Biochemist: The target is a bacterial VapC family toxin from a type II toxin-antitoxin system.

Target sequence: MSGKILLDTNAVIYALNGGLILPSADYSISIITEIELFSYSKLTDFERDNIKKLLSHFKILNISEEIKDMPIEIRKNYGIKLPDSIICATALVNDSILISNDKQLSKIDGLSVLSLENFLNE

Starting minibinder: DEERRLAREAYRRFREMEELPSDEERDRAYRRFARRYLRRFARFSRRTLFRIADYLMALMDEDDDDDLILFGRFTFFRFLRDIREYRRRRQ

Structure prediction before any mutation:
């Protein structure tokens, strides 16, 4: 395992609510995940503070010039929704293992995907 | 199959909860759901619980409602935490 880990939105929410100890690693998220979390209309003040605390330990990766075409191709070739295609492209550009339970993402060429269950058991 | 059936039941309940107008009412509805289902779900492995979560998220994704999807994720992972606490008490 390379040590660079990108968490999808589901994995971040699990970490927030599960209270489980994440393994030591170089954690990152896409800017899309940050937007999704903070735009949630029913977010409590407690949850907002917990998100801020957790994300302070992660690198937040912007949509770079390097990934402009990649989400488009992923979306067209695999039928994946735009937010997920950006998250996958971010993992590819940054040589990260994507932590996701979505089995369909494993079909994407070059993308290393590990389920949350398997990641926690390593 | 039981996993998909339970996912559909959780989906129905979470959709009803999400529509309630206040945090207090949603919390009460959550606690009713947990009282009814916690023991049943606590018998599943973590692997099975994540499969049920995947089915549940797929159902919510079909609604194309971002708030419902996030509500469901937060609520089901709250429920996973409560399952873990229940198991610890039973040893």
């Amino acid at each position: 395992m390379s040590g660079k880990i990108l968490l999808d939105t589901n994995a971040v929410i699990y970490a927030l609510n599960g209270g489980l100890i994440l393994p030591s690693a170089d954690y990152s998220i896409s800017i899309i995940t940050e937007i999704e979390l903070f735009s949630y209309s029913k977010l409590t003040d407690f949850e907002r503070d917990n998100i801020k605390k957790l994300l302070s330990h992660f690198k937040i990766l912007n949509i770079s010039e390097e990934i402009k075409d990649m989400p488009i191709e992923i979306r067209k070739n695999y039928g994946i929704k735009l937010p997920d295609s950006i998250i996958c492209a971010t993992a590819l550009v940054n040589d990260s293992i994507l932590i996701s339970n979505d089995k369909q993402l494993s079909k994407i060429d070059g993308l290393s995907v590990l389920s949350l269950e398997n990641f926690l058991n390593e | 199959d039981e996993e998909r059936r339970l996912a559909r039941e959780a989906y129905r309940r979470f959709r009803e909860m999400e529509e309630l107008p206040s945090d207090e009412e949603r919390d009460r509805a959550y606690r009713r759901f947990a009282r009814r289902y916690l023991r049943r779900f606590a018998r599943f492995s973590r692997r099975t619980l994540f499969r049920i979560a995947d089915y549940l998220m797929a159902l919510m994704d079909e609604d194309d409602d971002d708030d419902l999807i996030l509500f469901g994720r937060f609520t089901f992972f709250r429920f996973l935490r409560d399952i873990r606490e229940y198991r610890r008490r039973r040893q």

Structural biologist: Every structure here is modeled, and every verdict on binding is a prediction drawn from the modeled interface, not a measurement.

Biochemist: The first round is D23E, in the binder's helix 2. What happens?

Structural biologist: The calculation rates it about level with the start. D23 only grazes the target's T44, while glutamate, one methylene longer with the same charge, rests against it. That closer contact brings no clear benefit, so the starting design remains the current lead.

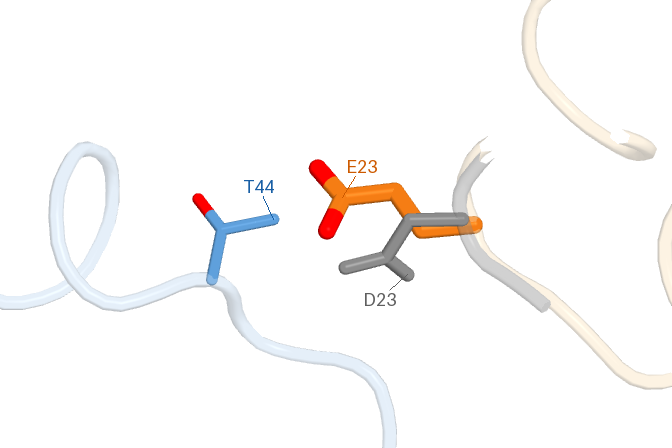
D23E near target T44, with the old side chain in gray, the new one in orange and the target residue in blue. The close-ups each come from a single predicted structure, whose polar contacts are dashed; the description keeps to bonds found in a majority of the models.

Biochemist: What about A53F, in helix 3?

Structural biologist: It is strongly favored by the calculation and becomes the current lead. Alanine makes no consistent contact, whereas the phenylalanine ring reaches N10 on a target helix, probably covering surface that a methyl group leaves bare. Helix 4 adjusts too: binder R81 and R84 gain hydrogen bonds to target N17, the latter to its backbone, while binder F74 gives up its backbone hydrogen bond with N17 and its contact with target L16.

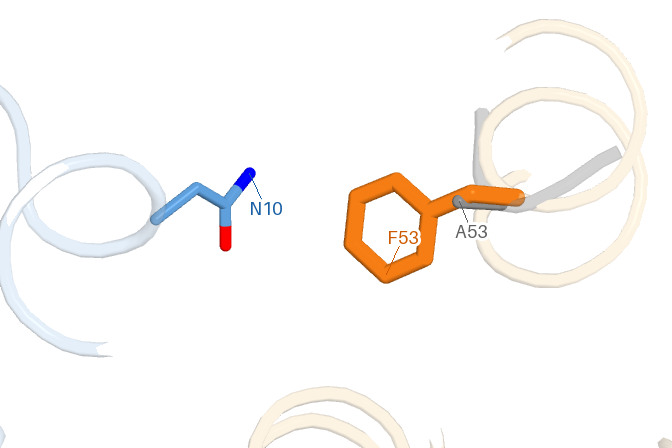
A53F beside target N10.

Biochemist: How does E18N/D27E/M60I/D61E fare?

Structural biologist: It outperforms the current lead in silico, and all four swaps carry forward. In helix 1, N18 hydrogen-bonds to the target's loop residue K42, where E18 formed a salt bridge. In helix 3, E61 merely brushes target K81, losing the salt bridge that D61 had. Binder positions 27 and 60 have no lasting target contact before or after. Meanwhile, binder R73 gains a salt bridge with target E36. That pairing may help, but no single swap can take the credit.

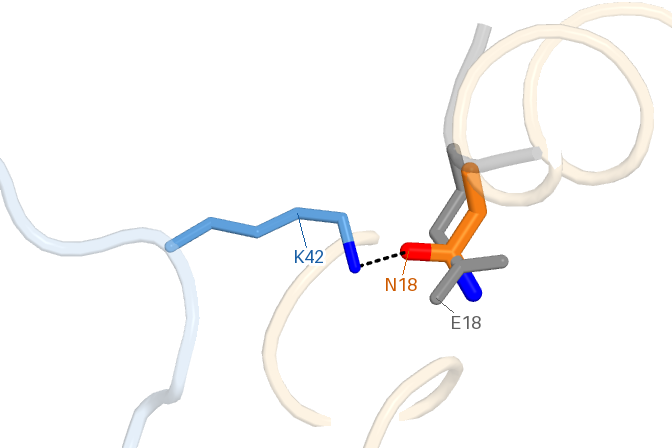
E18N beside target K42.

Biochemist: And F50L, in helix 3?

Structural biologist: The calculation strongly disfavors it, so it is dropped. F50 lies against target Y14, L116 and E117. Leucine keeps L116 and E117 but loses Y14. Both side chains are hydrophobic, which suggests that the ring's reach and flat face matter for meeting the tyrosine.

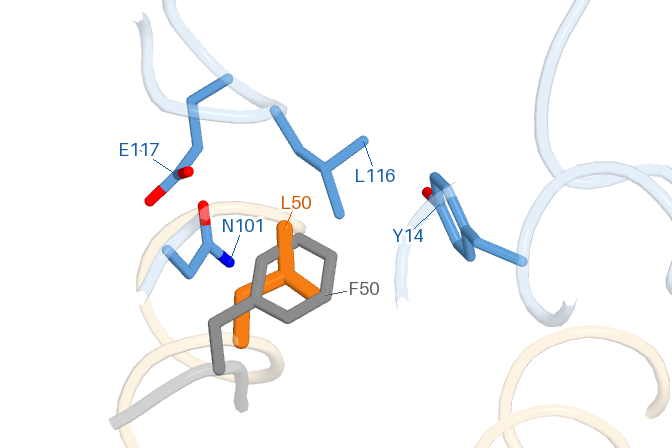
F50L with target Y14, N101, L116 and E117.

Biochemist: What does F74I do, in helix 4?

Structural biologist: It underperforms the current lead by a wide margin in silico. F74 sits in a hydrophobic patch formed by target I13, L37, Y40 and L43, and the shorter, branched isoleucine reaches only I13 and Y40. Binder F71 also loses target K42, and binder R73 its salt bridge with target E36. Underfilling the patch may unsettle the neighboring contacts.

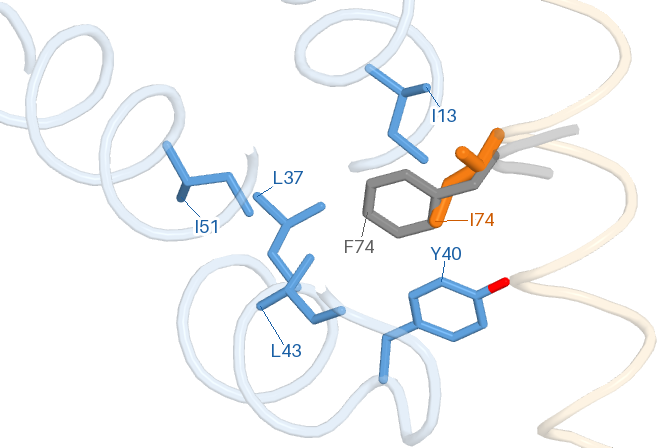
F74I among target I13, L37, Y40, L43 and I51.

Biochemist: The next round combines R46S/F50M/L70K/R84H. What is the verdict?

Structural biologist: It is heavily disfavored by the calculation, which cannot place this binder on the target reliably. In the current lead, R46 and F50 in helix 3 cover target L120, Y14, L116 and E117. In helix 4, L70 lies against target E36 and Y40, and R84 hydrogen-bonds to the backbone of target N17. Without a trustworthy pose, the new contacts are unknown, and the loss cannot be assigned to one swap.

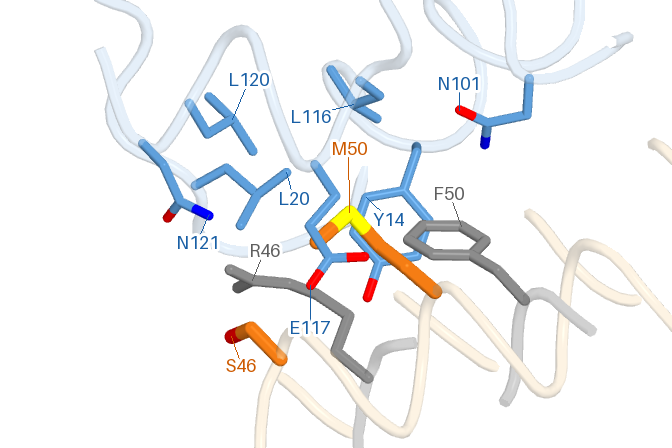
F50M and R46S with target residues including Y14, L116, E117 and L120.

Biochemist: How about R46M/F50H/F71M/F77M, across helices 3 and 4?

Structural biologist: That set also underperforms badly in silico. Binder position 46 shifts from target L120 to E117. H50 leaves the Y14, L116 and E117 surface to hydrogen-bond with target N101. M71 keeps target Y40 but loses K42, while M77 touches the same target residues as F77: N10, I13 and Y14. Binder D23, R78 and R81 pick up contacts with target T44, N17 and Y14, respectively, and binder R84 loses its hydrogen bond. Reduced aromatic packing is a plausible cause, though the swaps are not separated here.

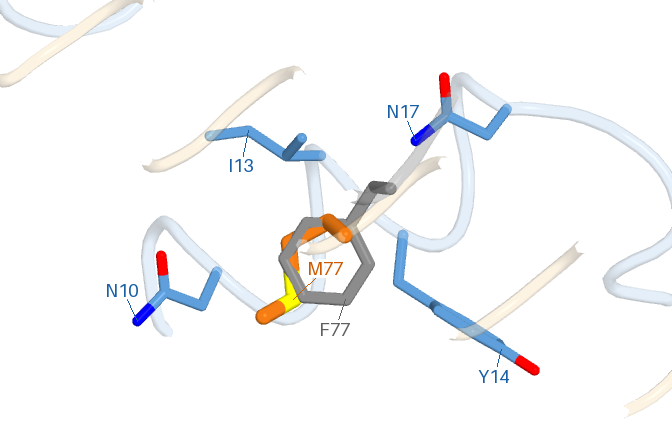
F77M with target N10, I13, Y14 and N17.

Biochemist: What comes of R73A, in helix 4?

Structural biologist: The calculation disfavors it sharply. Arginine does several jobs here: it leans on target I13, hydrogen-bonds to N10 and forms a salt bridge with E36. Alanine retains only the I13 contact. Binder D54 gains a hydrogen bond to target N101, and binder F77 reaches target N17, but these apparently cannot replace a long side chain with a charged, hydrogen-bonding tip.

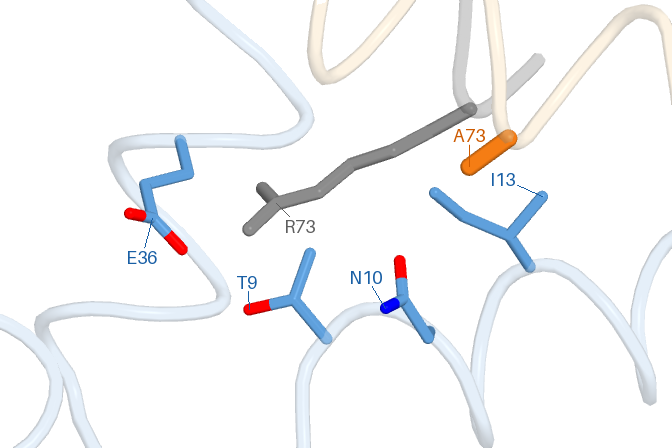
R73A with target T9, N10, I13 and E36.

Biochemist: Back at binder position 74, what about F74T?

Structural biologist: It falls far short of the current lead in silico, and no dependable bound arrangement emerges. Threonine is small and polar, presumably a poor match for the target's I13, L37, Y40 and L43, where the ring sat. Since isoleucine also does poorly, this patch seems to need size and shape as well as hydrophobicity.

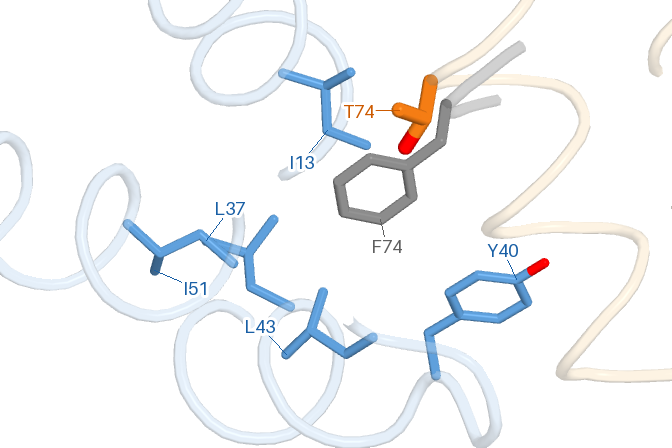
F74T among target I13, L37, Y40, L43 and I51.

Biochemist: And F77V, a turn further along that helix?

Structural biologist: It is strongly disfavored by the calculation, and the binder's placement is again uncertain. F77 spreads across N10, I13 and Y14 on one face of a target helix. Valine is probably too short to cover that surface, although there are no reliable new contacts to confirm it.

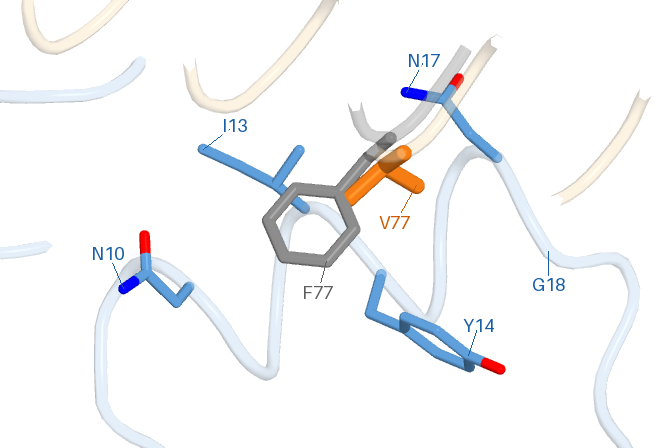
F77V with target N10, I13, Y14, N17 and G18.

Biochemist: Where does R47H/F53R/R73W/F77W land?

Structural biologist: It greatly underperforms in silico, with no credible pose, so the current lead stands. In that lead, R47 only skims target E117 and N118, but F53, R73 and F77 all converge on target N10. Adding a charge and two bulky indole rings could crowd that area, and tryptophan cannot reproduce the salt bridge to target E36. Which swap matters most is unresolved.

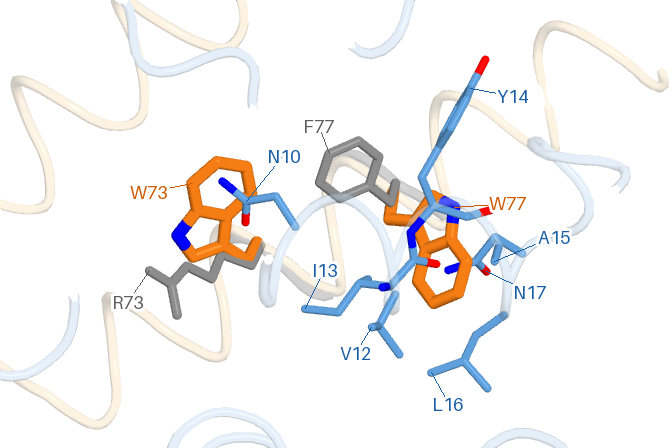
F77W and R73W, laid onto the earlier design's pose, with target residues including N10, I13, Y14 and N17.

Biochemist: What happens with L70M, in helix 4?

Structural biologist: The calculation favors it, making it the current lead. Methionine keeps leucine's contacts with target E36 and Y40 and adds L37, while binder R73 now also touches target T9. The longer, unbranched, flexible side chain likely fits further into the hydrophobic patch that binder F74 occupies.

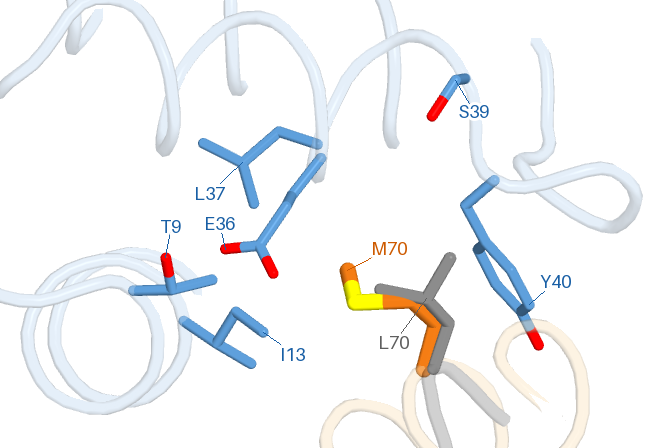
L70M with target T9, I13, E36, L37, S39 and Y40.

Biochemist: How does R73H compare with that design?

Structural biologist: It underperforms by a large margin in silico. Histidine still touches target N10 and I13, but loses the T9 contact, the hydrogen bond to N10 and the salt bridge with E36. Nearby, binder M70 trades target E36 for T9, and binder F71 and F74 lose target Y40 and L37, respectively. A new salt bridge between binder D64 and target K81 does not rescue it. Like alanine, the shorter, mostly neutral histidine seems unable to supply arginine's reach and polar interactions.

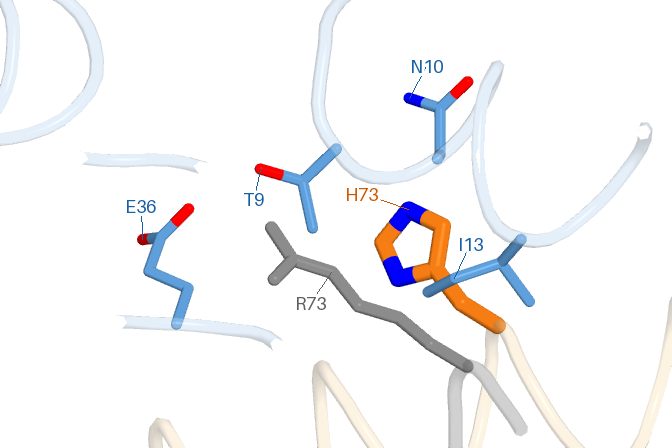
R73H with target T9, N10, I13 and E36.

Biochemist: What about R46W/F50L/F53Y/D54E, all in helix 3?

Structural biologist: This combination is strongly disfavored by the calculation. Binder position 46 moves from target L120 to Y14, and L50 touches target E117 instead of the Y14 and L116 that F50 covered. Y53 hydrogen-bonds to target N10, where F53 packed, and position 54 stays at the fringe of target N101. Binder M70 exchanges target E36 for I13, and binder R73 loses target T9 and its salt bridge. F50L is a reasonable suspect, given its earlier result alone, but the others may contribute.

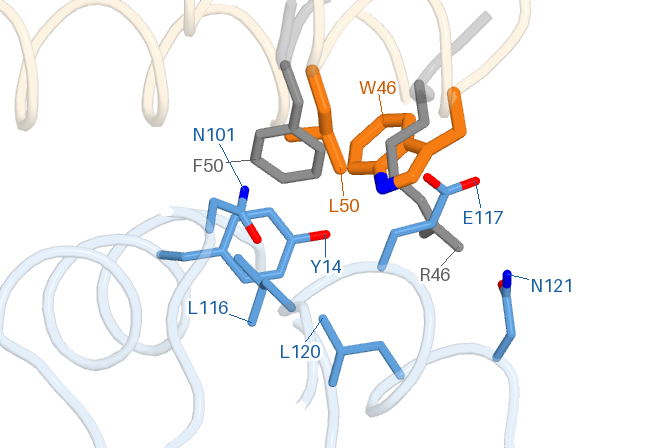
R46W and F50L with target residues including Y14, L116, E117 and L120.

Biochemist: And I69A, in helix 4?

Structural biologist: It is roughly a tie in silico, so the current lead keeps I69. Neither side chain has a persistent target contact. Binder R73 does lose its contact with target T9 and its salt bridge with E36, at no evident cost. That cautions against explaining the arginine's value by the salt bridge alone.

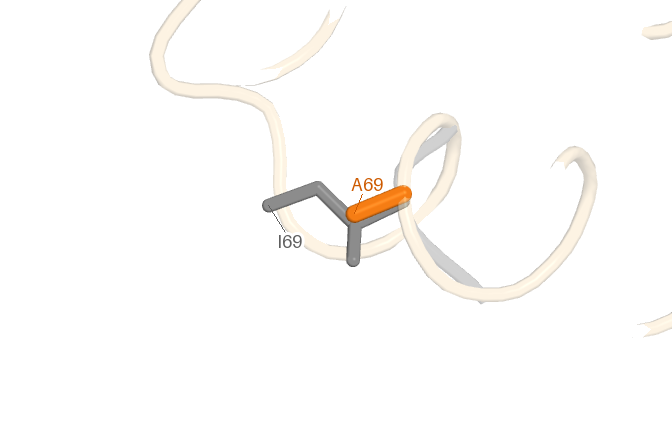
I69A, with no target residue close enough to draw.

Biochemist: What does R90Q do, near the binder's C-terminus?

Structural biologist: The calculation is essentially indifferent, and the swap is not kept. Neither arginine nor glutamine engages the target from this end of helix 4, which probably explains why removing the charge matters so little.

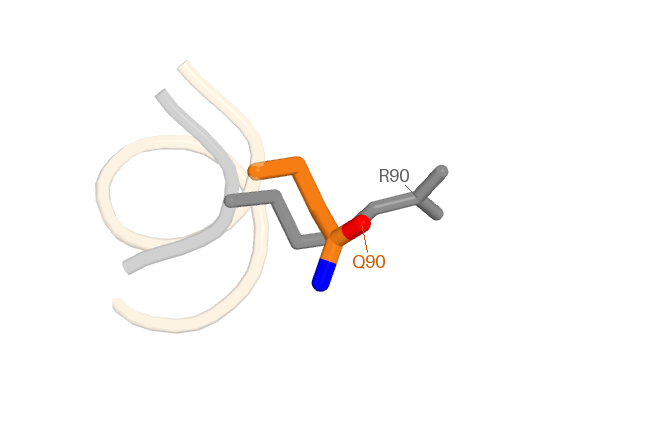
R90Q, with no target residue near enough to show.

Biochemist: Which design is best overall?

Structural biologist: The one carrying E18N/D27E/A53F/M60I/D61E/L70M. It far outperforms the start in silico, and its interface is predicted with confidence.

Final sequence: DEERRLAREAYRRFREMNELPSDEERERAYRRFARRYLRRFARFSRRTLFRIFDYLMALIEEDDDDDLIMFGRFTFFRFLRDIREYRRRRQ

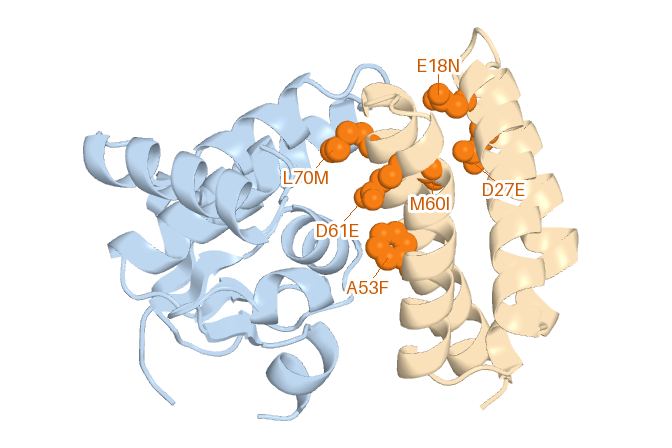
The whole final complex, with the target in pale blue, the binder in pale orange and side chains that differ from the start as orange spheres.

Biochemist: So what does this target want from a binder?

Structural biologist: The predictions favor a broad aromatic face on binder helices 3 and 4. Phenylalanine suits position 50 against target Y14 and L116, position 53 against N10, position 77 across N10, I13 and Y14, and position 74 in the I13, L37, Y40 and L43 patch. Beside that patch, methionine is preferred to leucine at binder position 70. Position 73 favors arginine, which combines packing with polar contacts to target N10 and E36.

Around that core, the modeled interface has binder N18 and D67 making polar contacts along the target's S41 and K42 loop, binder F71 resting on target Y40 and K42, and binder R81 and R84 hydrogen-bonding to target N17, though no round isolates their contributions. The swaps at binder positions 23, 69 and 90 make little difference. Above all, the predictions argue against smaller side chains at 50, 74 or 77, even hydrophobic ones, against shortening and neutralizing R73, and against replacing several core residues at once.